# Substitutions in a nanobody against ribosomal protein bS16

Target, small ribosomal subunit protein bS16 from Halanaerobiales: MAVKIRLKRMGSKRNASYRLIVSDSRRAPQGYFVEELGYYDPTTEPETYQVDEEKALKWLNNGAKPSDTVKTLLKKAGVMAKYHGNK

Starting nanobody (VHH): QVQLVESGGGSVQAGGSLRLSCAASGSISSIFLMAWFRQAPGKGREGVAVIGGATLYADAVKGRFTISQDNAKNTLYLQMNSLKPEDTAMYYCAAQERGRTLVISAKEEFYDYWGQGTQVTVSS

In silico complex, binder last:
Amino acid sequence: MAVKIRLKRMGSKRNASYRLIVSDSRRAPQGYFVEELGYYDPTTEPETYQVDEEKALKWLNNGAKPSDTVKTLLKKAGVMAKYHGNK
Amino acid sequence: QVQLVESGGGSVQAGGSLRLSCAASGSISSIFLMAWFRQAPGKGREGVAVIGGATLYADAVKGRFTISQDNAKNTLYLQMNSLKPEDTAMYYCAAQERGRTLVISAKEEFYDYWGQGTQVTVSS
Repeated sequence: MAVKIRLKRMGSKRNASYRLIVSDSRRAPQGYFVEELGYYDPTTEPETYQVDEEKALKWLNNGAKPSDTVKTLLKKAGVMAKYHGNK
Repeated sequence: QVQLVESGGGSVQAGGSLRLSCAASGSISSIFLMAWFRQAPGKGREGVAVIGGATLYADAVKGRFTISQDNAKNTLYLQMNSLKPEDTAMYYCAAQERGRTLVISAKEEFYDYWGQGTQVTVSS
């Protein structure tokens, strides 16, 4: 299973922000991603997260694997609870 | 069409505790997040704590403040312990309407409804 949900760093080292993306390593050699699900800004205090709930649930239900960091963000947004509550 | 009314502010000495309450009424089923903000004299309004699928706290209050809610009473709380003079501010309750994109943030621009505020004064 090669479909993953991960953070992709944008901007410079000192002004980084992140896009939540869906990638498929079987089809996406470099820089390619299937869909953007959201945005993470660690420079705010507290940090800011944005997640498209419908898109995130769609990919989770299709078997996409979130990274540990993405899973944490999705838990904070309530998406993981909704995904698991549908059983 | 959400109304928020804060209460529980007052004056305390440093090291003391206060519990703020925020009563929510109206179309509250549409709310995704609730939060406490504060504004000290001469400063911008800053996020203190956010509650939704999880809780977030500003570094300045971690370990001292606890955000919670009682859904049966439609009430948001902020338990403030070990208060310091720099905690002196007007404290506001705020709520964010649920949208297609879920935004978890303590930036005031993402909040749709606001209470009138309750003053907290911490003397040394």

The site centers on a target strand, T48 to D52, with the loop before it and nearby helical residues, including E53, K76 and A77. The nanobody's CDR3 runs alongside the strand, its L102 and I104 forming backbone hydrogen bonds with target V51 and Y49. Binder R98 and R100 make salt bridges with target E53 and E54, while CDR2 meets target E45, P46 and K76.

The structures here are modeled rather than measured, so every effect on binding should be read as a prediction. Numbering is sequential along each chain. Each variant is built from, and compared with, the best design so far, called the incumbent.

## 1. L102R

Arginine replaces L102 in CDR3, and predicted binding is far weaker. The leucine rests against target E53 while its backbone pairs with V51. With arginine, the nanobody has no reliable placement on the target. A nearby glutamate might seem to invite a positive charge, but the fit of the leucine probably matters more.

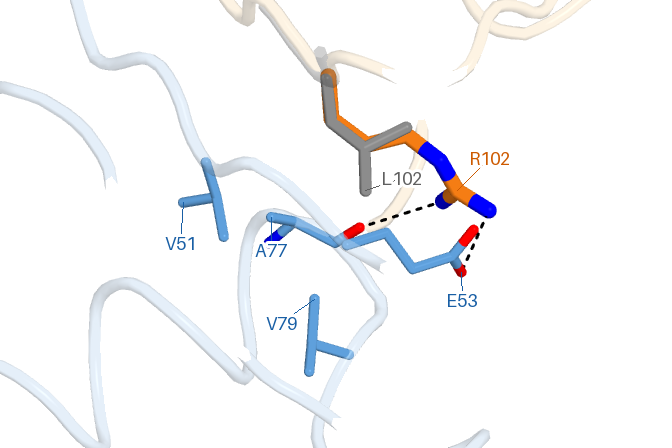
L102R beside target V51, E53, A77 and V79, with the old side chain gray, the new one orange and target residues blue. The close-ups each come from a single predicted structure, whose polar contacts are dashed; a bond that most other predictions lack is treated as absent in the text.

## 2. K107N

The CDR3 substitution K107N is far inferior by the score. The lysine only grazes target T44 and T48, yet the asparagine variant cannot be docked with confidence. Asparagine is shorter and uncharged, but such faint starting contacts do not explain so large a loss.

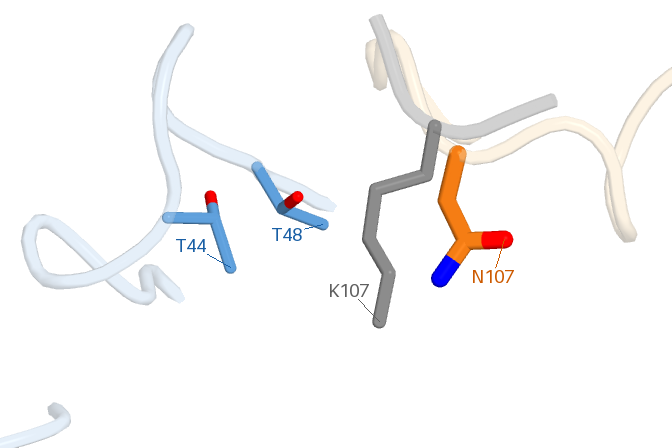
K107N near target T44 and T48.

## 3. D59I and F110W

With D59I in CDR2 and F110W in CDR3, the nanobody is expected to be a weaker binder. Isoleucine removes a negative charge close to target E45 while keeping the packing and backbone hydrogen bond to that residue. At binder position 110, a marginal contact with target T48 gives way to one with Q50. Neither change clearly accounts for the decline, and their effects cannot be separated here.

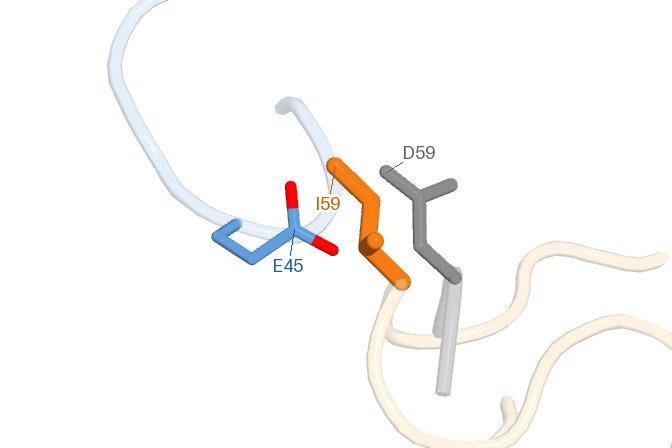
D59I beside target E45.

## 4. F32L and I104R

Predicted binding is much weaker when F32L in CDR1 accompanies I104R in CDR3. In the incumbent, F32 brushes target A77, and I104 packs against Y49 and A77. The variant yields no dependable complex. A long, charged arginine plausibly suits that aromatic ring and methyl group poorly, although F32L may share the blame.

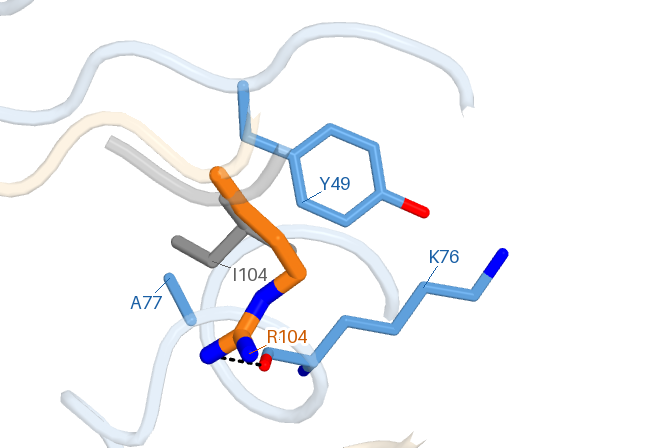
I104R among target Y49, K76 and A77.

## 5. F32Y and I104V

The same positions now receive F32Y and I104V, and the variant is superior by the score. It becomes the incumbent, carrying both substitutions forward. Where phenylalanine only brushes target A77, tyrosine packs against it and hydrogen bonds to its backbone, as the added hydroxyl allows. Valine, one carbon smaller than isoleucine, preserves the backbone bond to target Y49 and the packing against Y49 and A77.

Elsewhere, binder A54 loses its backbone bond to target K76. The new tyrosine bond is a likely source of the net gain, but neither substitution is tested alone.

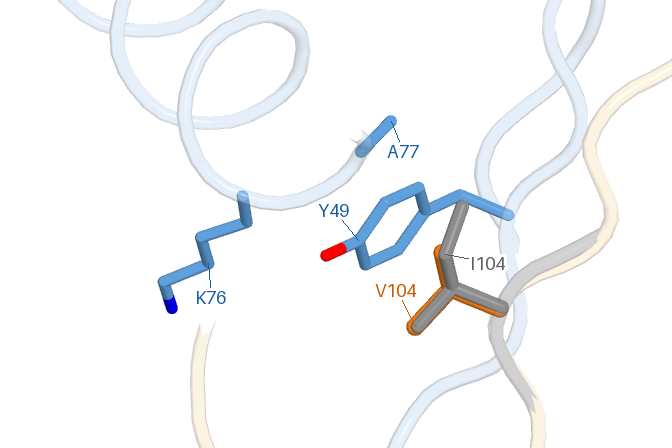
I104V among target Y49, K76 and A77.

## 6. Y32W and V104I

Combining Y32W with the reversion V104I gives far weaker predicted binding. Tryptophan still lies against target A77 but makes no hydrogen bond to its backbone. Isoleucine keeps the same partners as valine, target Y49 and A77. The missing bond points toward position 32, although a double substitution cannot establish that.

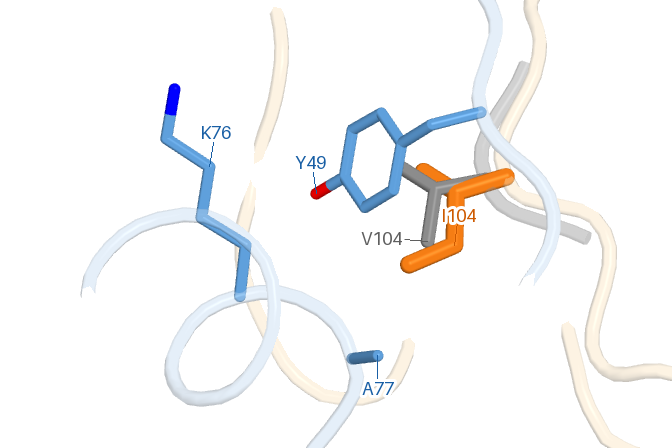
V104I beside target Y49, K76 and A77.

## 7. L56V

Shortening a CDR2 side chain with L56V makes the design far inferior by the score. Both residues pack against target P46, and binder A54 even regains its backbone bond to target K76, so the contacts leave the loss unexplained. Valine branches closer to the backbone and may fit the proline ring less well.

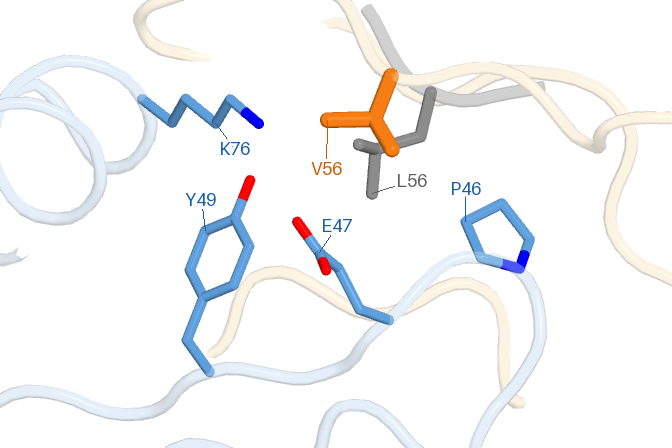
L56V with target P46, E47, Y49 and K76.

## 8. L102D

The L102D variant is expected to be a much weaker binder. Leucine's backbone bond to target V51 and its packing against E53 give way to a complex too uncertain to interpret. Aspartate removes nonpolar surface and could repel E53. Since arginine also fares badly, losing the leucine is a better common explanation than the sign of the charge.

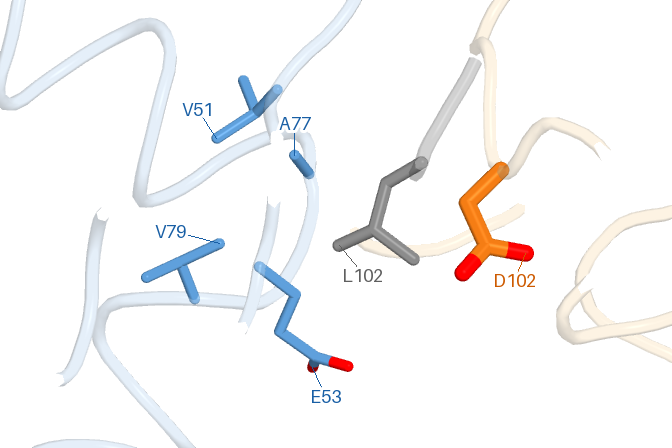
L102D, with the variant laid onto the earlier design's pose, near target V51, E53, A77 and V79.

## 9. K107R

K107R conserves a positive charge in CDR3, and predicted binding is weaker. Arginine, like lysine, makes only glancing contact with target T44 and T48. The penalty is smaller than for asparagine in the starting design, which hints that charge or length helps, but the contacts do not reveal why lysine is preferred.

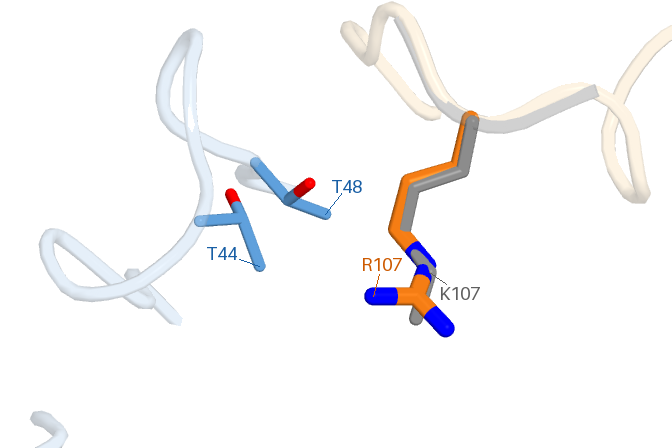
K107R near target T44 and T48.

## 10. Y57L

Y57L, in CDR2, leaves predicted binding about the same, and the incumbent stays. Tyrosine and leucine both skim target E45 and P46. The aromatic ring and its hydroxyl apparently add little that leucine cannot supply, in contrast to the sensitivity of binder position 56 next door.

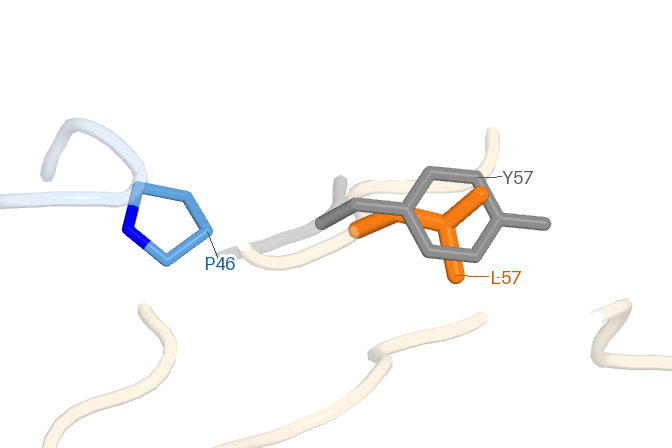
Y57L near target P46.

## 11. A58T and L102I

A variant carrying A58T in CDR2 and L102I in CDR3 is far inferior by the score. Position 58 remains at the fringe of target E45 and P46. I102 keeps the backbone bond to target V51, but its packing shifts from E53 to V51 and A77. Binder G53 and A54 also gain backbone bonds to target K76. Extra hydrogen bonds thus need not mean a better design, and here they may reflect a less favorable seating of the loops.

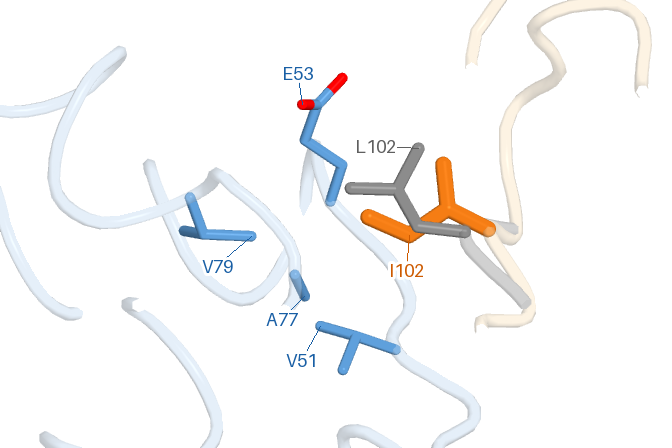
L102I among target V51, E53, A77 and V79.

## 12. Y32W

Tested alone, Y32W gives much weaker predicted binding. The incumbent's tyrosine packs against target A77 and bonds to its backbone, whereas the tryptophan variant finds no trustworthy binding arrangement. The bulkier ring system, lacking a hydroxyl, probably cannot reproduce that geometry. This substitution could therefore be enough to account for the loss in variant 6.

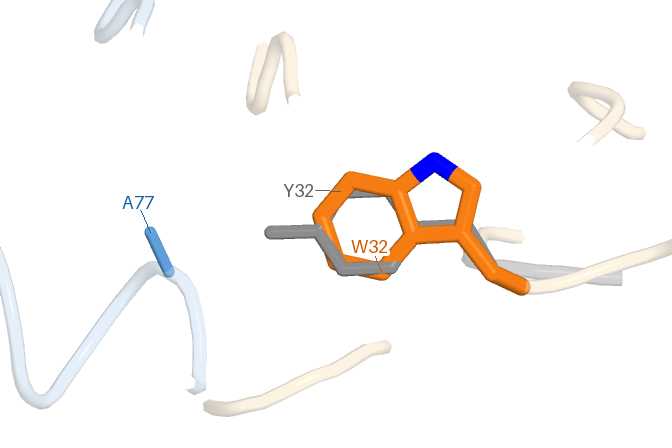
Y32W beside target A77.

## 13. L102I

With L102I as its only substitution, the nanobody is expected to be a far weaker binder. Its position is uncertain, so the incumbent's contacts with target V51 and E53 cannot be confirmed. Isoleucine matches leucine in size and is similarly nonpolar, but it branches differently. Together with the arginine and aspartate variants, this suggests that the site selects for leucine's shape.

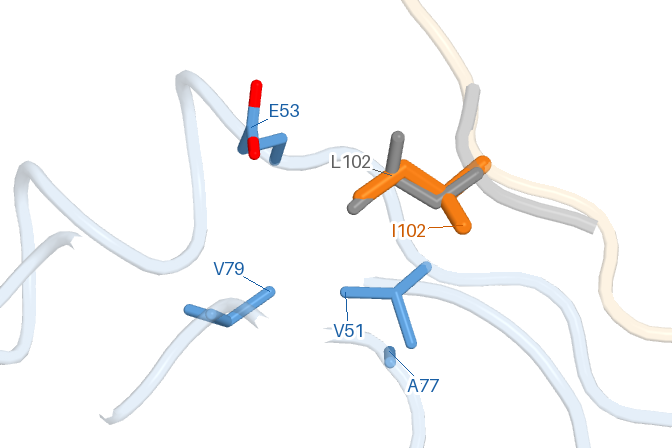
L102I with target V51, E53, A77 and V79.

## 14. T101I

Isoleucine replaces T101 in CDR3, and predicted binding is stronger. Threonine packs against target Q50, while isoleucine reaches both Q50 and D52. Alternate side chains of a strand point the same way, and even polar ones offer carbon atoms for packing, so the larger residue probably helps by spanning the pair. T101I joins F32Y and I104V in the new incumbent.

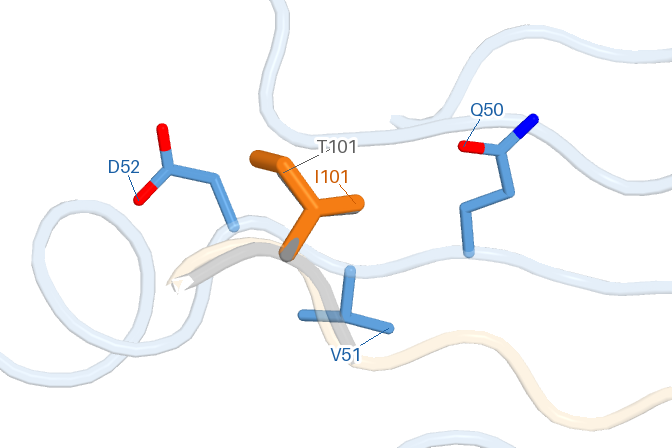
T101I alongside target Q50, V51 and D52.

## 15. D59H

The CDR2 variant D59H is about level by the score and is not retained. Histidine keeps the packing and backbone hydrogen bond to target E45, removes the like-charge pairing and adds another hydrogen bond to E45. Meanwhile, binder R100 loses a backbone bond that it makes with target E53 in the incumbent. The local gain and the distant loss may cancel.

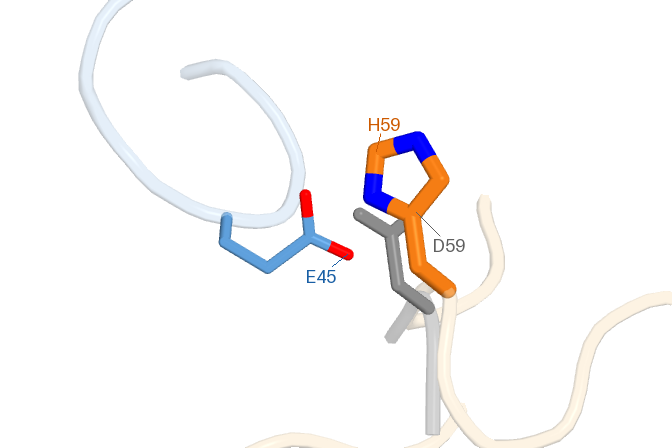
D59H beside target E45.

## 16. I101Q and A106M

When CDR3 receives both I101Q and A106M, predicted binding is far weaker. In the incumbent, I101 covers target Q50 and D52, and A106 sits against P46. The variant has no well-defined bound orientation. Glutamine may give up useful nonpolar packing, or methionine may crowd a space suited to alanine, and this comparison cannot distinguish the two.

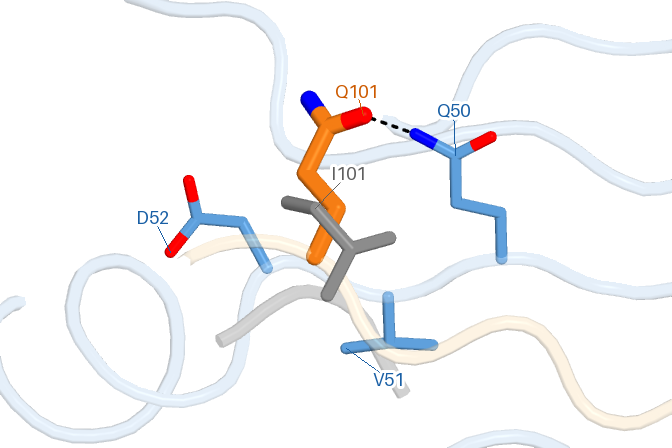
I101Q alongside target Q50, V51 and D52.

## 17. G53A

G53A adds a methyl group to CDR2, and the variant is superior by the score, becoming the incumbent. Glycine only grazes target K76, whereas alanine makes light contact with K75, K76, A77 and G78. None of these contacts is substantial. The methyl may fill a small gap or restrict the loop's flexibility, but the cause remains uncertain.

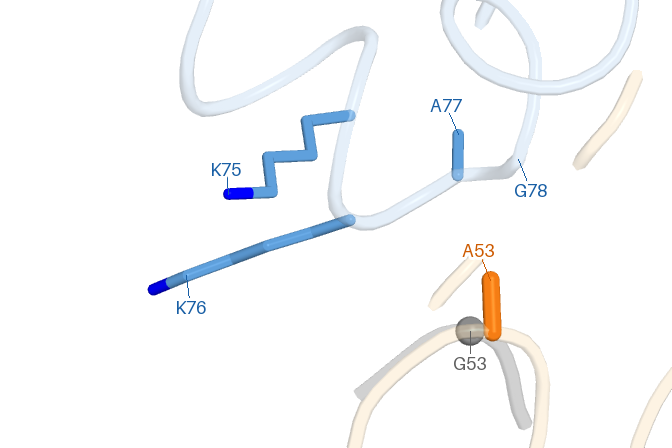
G53A near target K75, K76, A77 and G78.

## 18. R98L and V103A

The CDR3 pair R98L and V103A is expected to give a much weaker binder. R98 forms a salt bridge with target E53, though it also lies near the positive K82, and leucine makes no consistent target contact in its place. V103 packs against target Q50, while alanine merely brushes Y49 and Q50. Binder L102 gains packing against target A77, apparently too little to compensate. Either lost interaction, or both, could explain the result.

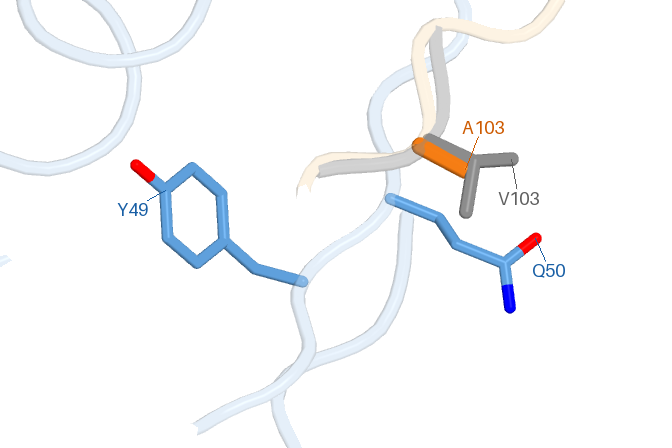
V103A beside target Y49 and Q50.

## The resulting design

The best design overall is variant 17: QVQLVESGGGSVQAGGSLRLSCAASGSISSIYLMAWFRQAPGKGREGVAVIGAATLYADAVKGRFTISQDNAKNTLYLQMNSLKPEDTAMYYCAAQERGRILVVSAKEEFYDYWGQGTQVTVSS

It carries F32Y, G53A, T101I and I104V. Its predicted binding is far stronger than that of the starting nanobody, and its interface is modeled with confidence. Binder R100, although never substituted, now forms its salt bridge with target D52 instead of E54.

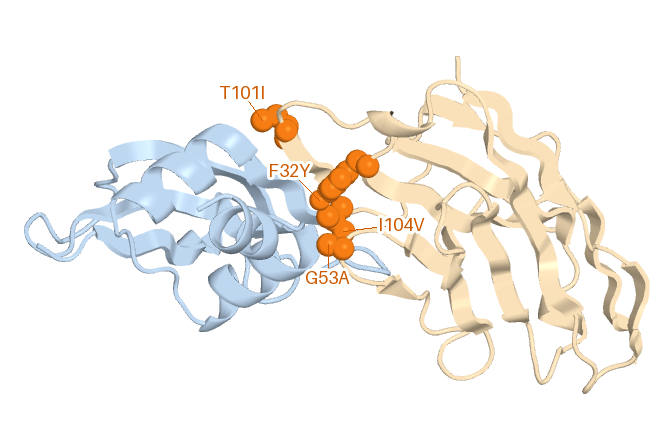
The whole final complex, with the target pale blue, the binder pale orange and the side chains that differ from the start as orange spheres.

## What this target wants from a binder

The predictions favor a CDR3 that pairs with the target strand, through backbone bonds from binder 102 to V51 and from binder 104 to Y49. Along it, they favor isoleucine at 101 across target Q50 and D52, and specifically leucine at 102. The best design has valines at 103 and 104, a hydrogen bond from S105 to target T48, and a small A106 against target P46. Its arginines at 98 and 100 meet the acidic E53 and D52. Evidence for these latter choices comes only from paired substitutions or modeled contacts.

Around this core, the favored binder has tyrosine at 32 bonding to the backbone of target A77, alanine at 53, leucine at 56 against target P46, and lysine at 107. Binder positions 57 and 59 accept leucine and histidine, respectively, with little predicted effect.

The predictions argue against charge or altered branching at binder 102, tryptophan at 32, valine at 56, and asparagine or arginine at 107. Arginine at 104 is also suspect. Because even conservative exchanges can be costly here, side-chain shape deserves as much attention as chemical class.